# A nanobody against a Streptomycetaceae acyl carrier protein

The starting design is a 122-residue nanobody set against a largely helical face of an acyl carrier protein from Streptomycetaceae.

Target: MDEEIRQVIAGAPKLRDIVPGLPADADLWDAGMDSVTSVQMMLLLEDHYGVEFPQAVLTRETFTSIRSIGSALAPLLDEQRATPR

Starting nanobody: QVQLAESGGGLVQAGGSLRLSCAASGRISDFNSMGWFRQAPGKERDFVAGIVISNGTTYYADSVKGRFTITRDNYKNTLYLQMDSLKPEDTAVYYCYGFRDNSRTKRVDLVWGQGTLVTVSS

Computed backbone of the complex, before any changes:
């Protein structure tokens, strides 16, 4: 999942140069993500995974790293699979 | 809660210009950044332009660089998008957004306007 997230967020130009080789638990903000780029990342993730991030997930902690994003996405994707049919 | 309202959309000929406005109901200096996304029918949301409110640093999608200019007016609490040399592929609903990293609540706030339609005819 971390590698899929890495590919998705690389769709934001600023992150494309940052995320290759970045550890999944590395702080994205310390690595150079800014608030404009973070919005691009959030929307890319929503569009790719077909989710809308609930308010409980919209925290600084969630969007700190590739791993924290994956931890927030996993329950949403499991819930989505359990309910669609 | 701060609300955003877009205006300035409409029908324009290819090569023409429009200026979009995004009026905030509160202070835009409370946002870390603001910007514009657009969505054409059947397509995903596309980033257009963004601005860091504190220092004015601007970002543009490659498809609009040199044609679009994002600006802000902290006194009027309004964000602008000047769109020049418009092309039919710029046709979309344009959405203004504001982003705030709320350190008091530990939440991030992402506020959207209602959208304004821009149609560029050939």
């Amino acid at each position: 999942m971390d590698e899929e997230i890495r590919q998705v967020i690389a769709g934001a130009p600023k992150l494309r140069d940052i995320v290759p080789g970045l550890p999944a638990d590395a702080d994205l903000w310390d690595a150079g993500m800014d608030s404009v780029t973070s919005v691009q990342m959030m929307l890319l993730l929503e569009d790719h995974y077909g989710v809308e991030f609930p308010q409980a997930v919209l925290t600084r902690e969630t969007f700190t790293s590739i791993r924290s994003i994956g931890s927030a996405l996993a329950p949403l994707l499991d819930e989505q699979r359990a309910t669609p049919r | 809660q701060v609300q955003l309202a877009e205006s300035g959309g409409g029908l324009v000929q290819a090569g023409g210009s429009l200026r979009l406005s995004c009026a905030a109901s509160g202070r835009i200096s409370d946002f870390n950044s603001m910007g514009w996304f657009r969505q054409a029918p059947g397509k995903e949301r596309d980033f257009v332009a963004g601005i860091v409110i504190s220092n004015g640093t601007t970002y543009y999608a490659d498809s609009v660089k040199g044609r679009f200019t994002i600006t802000r007016d902290n006194y009027k609490n309004t964000l602008y998008l000047q769109m020049d040399s418009l092309k039919p592929e710029d046709t979309a609903v344009y959405y203004c957004y504001g982003f705030r990293d709320n350190s008091r609540t530990k939440r991030v706030d992402l506020v959207w306007g209602q959208g304004t339609l821009v149609t560029v005819s050939s």

Numbering runs sequentially along each chain, not by an antibody scheme. All structures and effects on binding here are computational predictions, not measurements.

The binder's framework residues F37, F47 and W112 cover the target's V36, V39, Q40 and L43, while binder R45 forms salt bridges with target E46 and D47. Binder S33 in CDR1 and Y59 in CDR2 hydrogen-bond to target S35 and D34, respectively.

In CDR3, Y97, F99 and L110 converge on the target's V39, and D101 forms a salt bridge with target R60. The backbones of binder K106 and V108 pair with those of target R60 and L58.

## 1. L110T

With L110T in CDR3, computed binding goes down. The leucine rests against target V39, which threonine only grazes, and binder F99 loses target W29. A shorter, more polar side chain probably covers this hydrophobic spot less well.

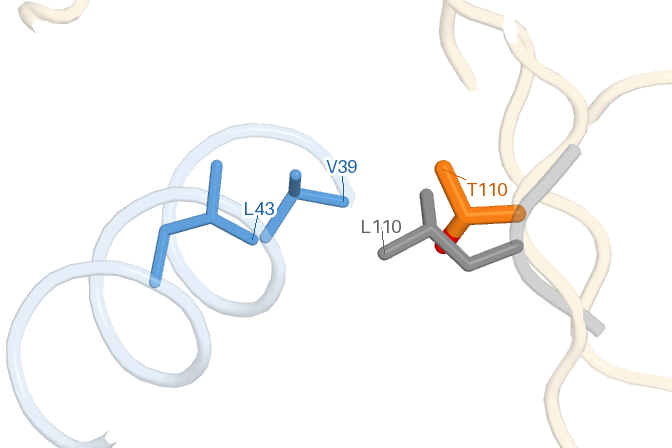
L110T beside target V39 and L43, with the old side chain gray, the new one orange and target residues blue. Here and below, any dashes link polar atoms that lie close in one sampled model; a bond that most other predictions lack is treated as absent in the text.

## 2. L110E

L110E is predicted to be very damaging. Glutamate gives up target V39 and only brushes M42 and L43, likely leaving a charge in nonpolar surroundings. Binder Y59 picks up target K14, but contacts with target W29 and F63 and the backbone bond to R60 are lost.

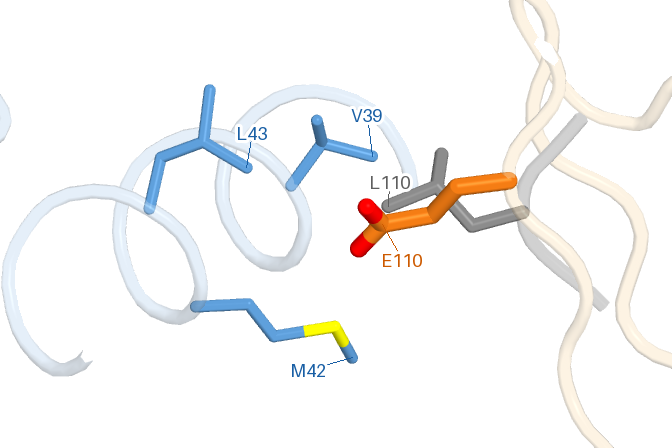
L110E with target V39, M42 and L43.

## 3. G50R and V108T

Combining G50R in CDR2 with V108T in CDR3 gives a large predicted loss, with no reliable placement on the target. G50 lies just off target V36, where arginine may not fit, while threonine adds a hydroxyl where valine meets target L58 and F63. Either edit could be responsible.

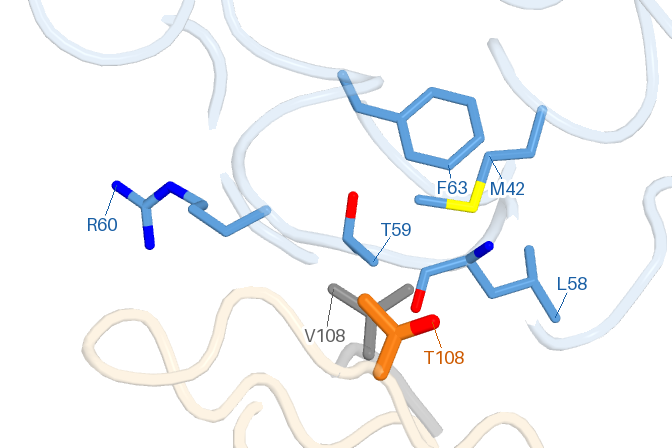
V108T laid onto the earlier pose, near target L58, T59 and F63.

## 4. V52I

The V52I variant is expected to be a stronger binder and becomes the running best. In CDR2, valine hardly reaches target V36, whereas isoleucine sits against it. The extra carbon plausibly closes a small hydrophobic gap.

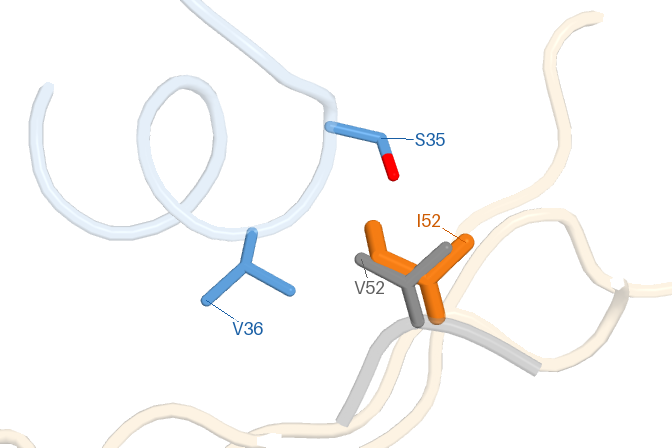
V52I beside target S35 and V36.

## 5. Y97K and F99I

Computed binding falls sharply with Y97K and F99I, and no dependable pose emerges. Both CDR3 rings contact target V39, and F99 also reaches W29, S35 and M42. Trading them for a charge and a smaller side chain probably dismantles that packing, though their shares cannot be separated here.

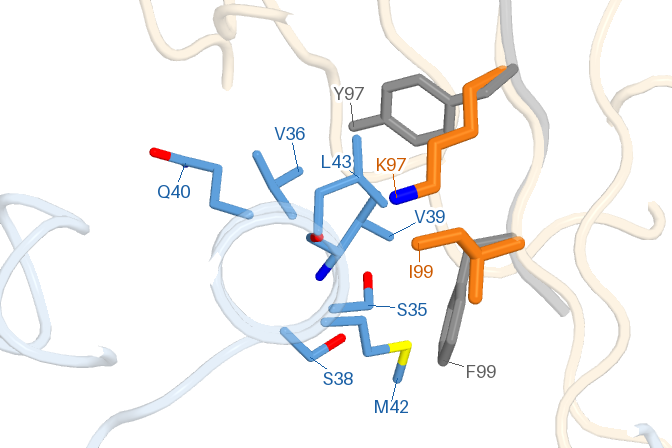
Y97K and F99I laid onto the earlier pose, around target S35, V39 and M42.

## 6. F99I

F99I alone is a predicted loss. Isoleucine keeps target V39 but loses W29, S35 and M42, suggesting that this site needs a ring's reach as well as hydrophobicity. The drop is milder than in trial 5, so Y97K apparently adds harm there.

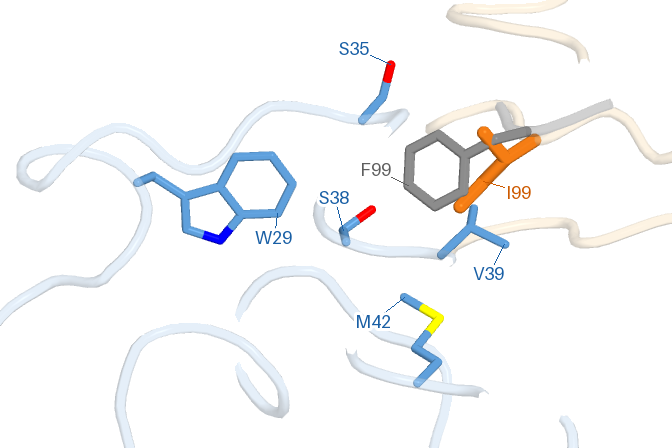
F99I among target W29, S35, V39 and M42.

## 7. F99I and D101P

Together, F99I and D101P are expected to make a much weaker binder. Isoleucine again holds only target V39, and proline forfeits the salt bridge to target R60 without a lasting replacement. Binder K106 also loses its backbone bond to R60. Since this fares worse than F99I alone, proline may be distorting CDR3.

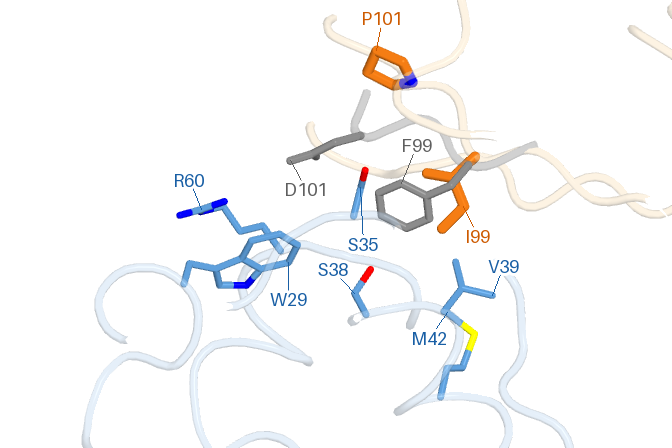
F99I and D101P with target W29, V39, M42 and R60.

## 8. V108W

V108W is predicted to be tolerated, with no clear gain, so the running best keeps valine. Tryptophan retains target L58, T59 and F63 and adds W29, S38, M42 and R60. However, binder F99 loses target M42 and K106 loses its backbone bond, which may offset the wider coverage.

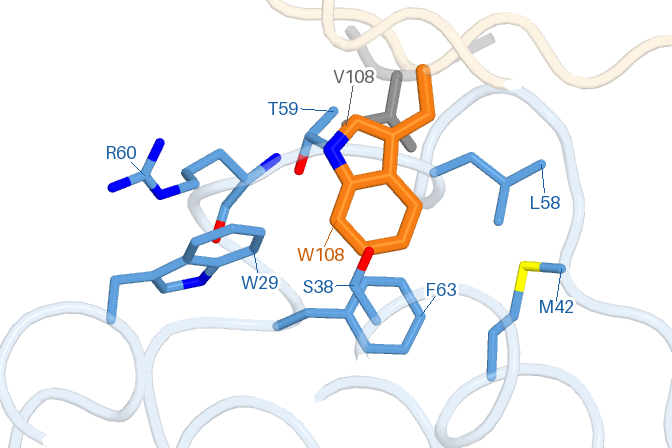
V108W among target W29, M42, L58, R60 and F63.

## 9. D101I and V108I

Computed binding goes up with D101I and V108I, and both join V52I in the running best. I101 gives up the salt bridge but lies against target W29 and R60. I108 keeps valine's contacts and adds a hydrogen bond from its backbone to target Q55. Better nonpolar packing may outweigh the lost charge pair, but neither edit can be credited alone.

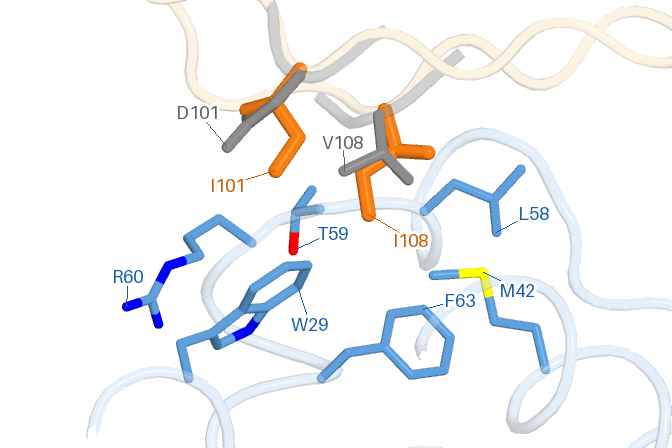
D101I and V108I with target W29, L58, T59, R60 and F63.

## 10. I108T

I108T brings a large predicted loss. Threonine adds a hydrogen bond to the backbone of target L58, but loses F63 and the bond to Q55. Hydrophobic contact seems to matter more here than the added bond, which also makes threonine a suspect in trial 3.

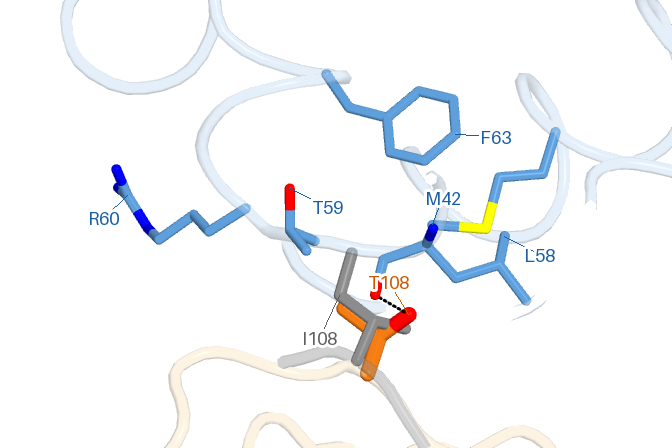
I108T beside target L58, T59 and F63.

## 11. Y97S

Y97S is predicted to be highly damaging. Tyrosine lies against target V39, whereas serine makes no consistent contact and the binder docks differently. The ring probably helps hold the original orientation.

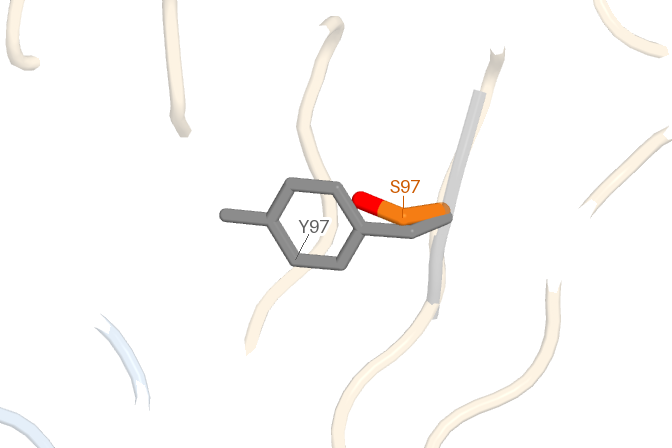
Y97S with the old binder laid onto the new pose, and no target residue near enough to draw.

## 12. N32I

Computed binding declines with N32I in CDR1. Both side chains merely skim target S35, so the local contacts do not explain the result. Elsewhere, binder R107 gains target A56, but F99 loses M42 and I101 loses W29 and R60, hinting at an indirect effect on CDR3.

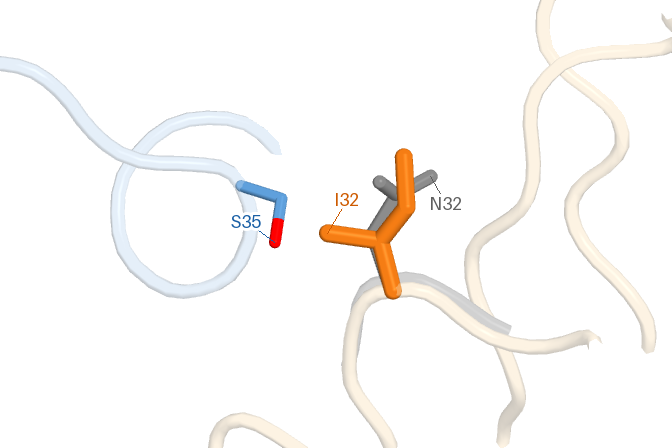
N32I beside target S35.

## 13. I52L

I52L leaves computed binding about level, and isoleucine stays. Leucine keeps target V36 and also touches D34. Either isomer appears long enough to close the gap that valine leaves.

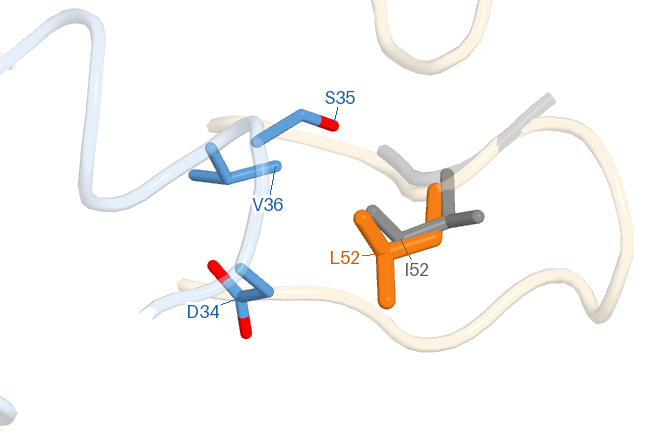
I52L with target D34, S35 and V36.

## 14. I52V and Y97K

With I52V and Y97K, the design is expected to be a far weaker binder and has no trustworthy pose. The edits shorten the side chain at target V36 and replace the ring at V39 with a charge. Valine at 52 permits docking in the starting design, so lysine is the likelier cause.

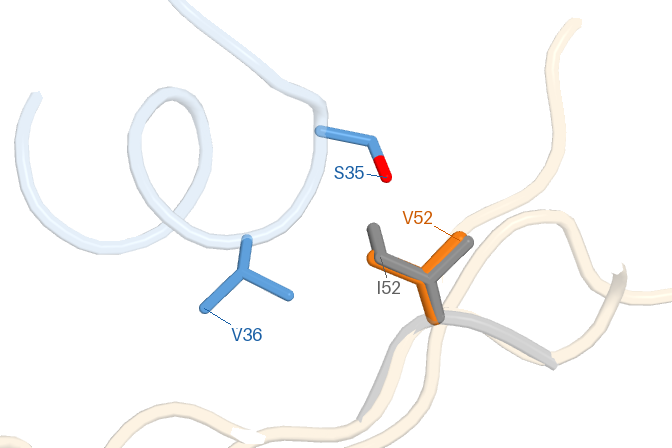
I52V laid onto the earlier pose, near target S35 and V36.

## 15. L110Y

Computed binding drops steeply with L110Y. Tyrosine contacts target L58 instead of V39, and binder E44 loses touch with target D47. The ring may be too bulky for leucine's place. Like threonine and glutamate, it fails to keep the packing on V39.

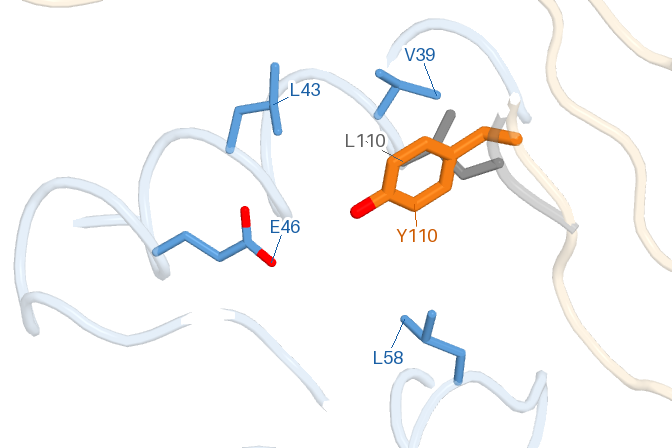
L110Y with target V39, L43, E46 and L58.

## 16. I108L

I108L is predicted to be roughly neutral and is not carried forward. Leucine preserves the bonds to target Q55 and L58 and the packing on L58, T59 and F63. It gains target R60 as binder I101 loses it, so the exact branching seems to matter little.

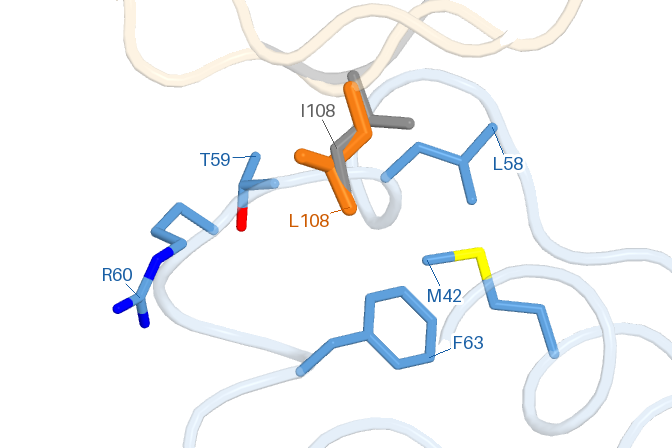
I108L beside target L58, T59, R60 and F63.

## 17. F99W

F99W makes little difference to computed binding, so phenylalanine remains. Tryptophan keeps target S35 and V39, trades M42 for W29 and hydrogen-bonds to S38. Binder I52, I101 and I108 lose target V36, W29 and F63, respectively, perhaps cancelling the gains.

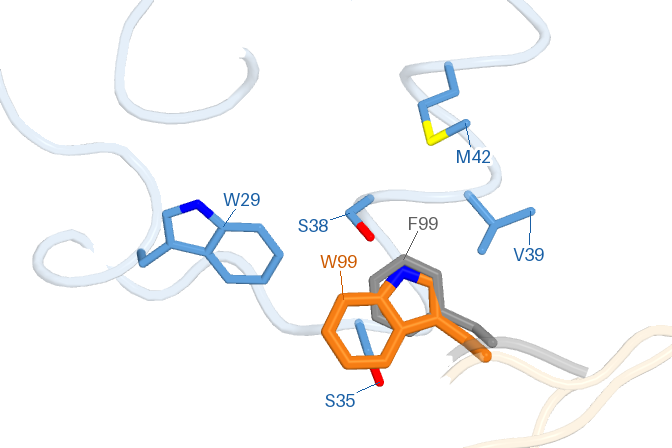
F99W among target W29, S35, S38, V39 and M42.

## 18. S33Y and F99Q

The predicted loss from S33Y and F99Q is large, and the binder shifts to another pose. Tyrosine abandons serine's hydrogen bond to target S35 for contact with V39 and L43. Glutamine meets L43 instead of S35, V39 and M42. Added bulk at 33, the missing ring at 99, or both could drive the move.

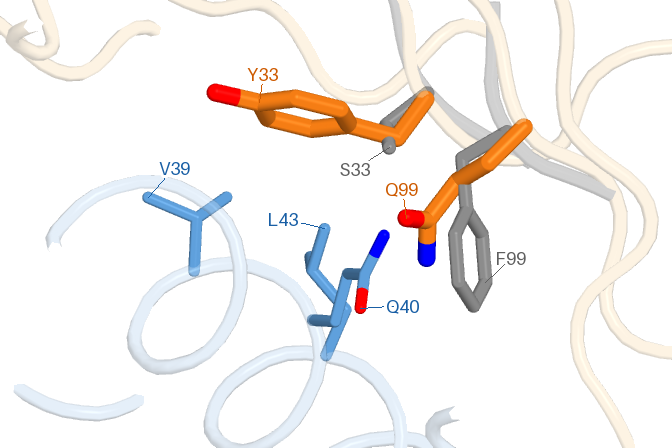
S33Y and F99Q with the old binder laid onto the new pose, near target V39, Q40 and L43.

## The best design and what the target favors

The best design carries V52I, D101I and V108I. It is expected to be a stronger binder than the start, and its interface is modelled with confidence.

Final nanobody: QVQLAESGGGLVQAGGSLRLSCAASGRISDFNSMGWFRQAPGKERDFVAGIIISNGTTYYADSVKGRFTITRDNYKNTLYLQMDSLKPEDTAVYYCYGFRINSRTKRIDLVWGQGTLVTVSS

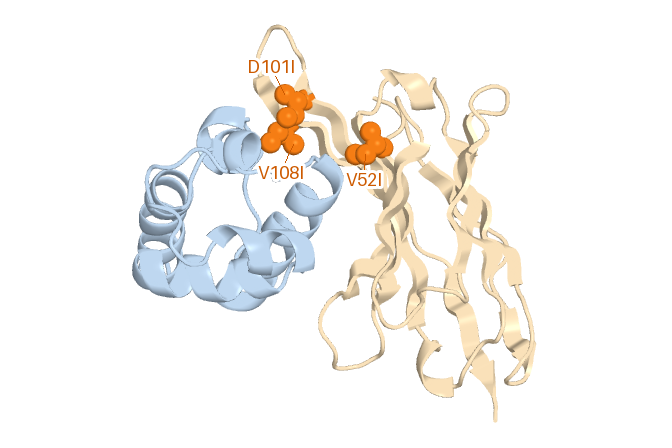
The final complex, target pale blue and binder pale orange, with side chains that differ from the start as orange spheres.

The predictions favor close nonpolar packing around the target's V39. On the binder, that means tyrosine at 97, an aromatic ring at 99 (phenylalanine or tryptophan) and leucine at 110. Isoleucine or leucine at 52 extends the coverage to target V36.

Binder position 108 needs a hydrophobic side chain toward target L58 and F63, and accepts a range of sizes while its backbone pairs with L58. Isoleucine at 101 fits against target W29 and R60, although its benefit appears only together with V108I. Binder F37, R45, F47, Y59 and W112 also carry the interface but remain untested.

The predictions argue against small or charged residues at 97, isoleucine at 99, threonine at 108, and threonine, glutamate or tyrosine at 110. N32I is also unfavorable, while G50R, D101P, S33Y and F99Q appear only in losing pairs. Extra contacts alone are not enough: the larger rings at 99 and 108 bring no predicted gain, and both cost their neighbors contacts.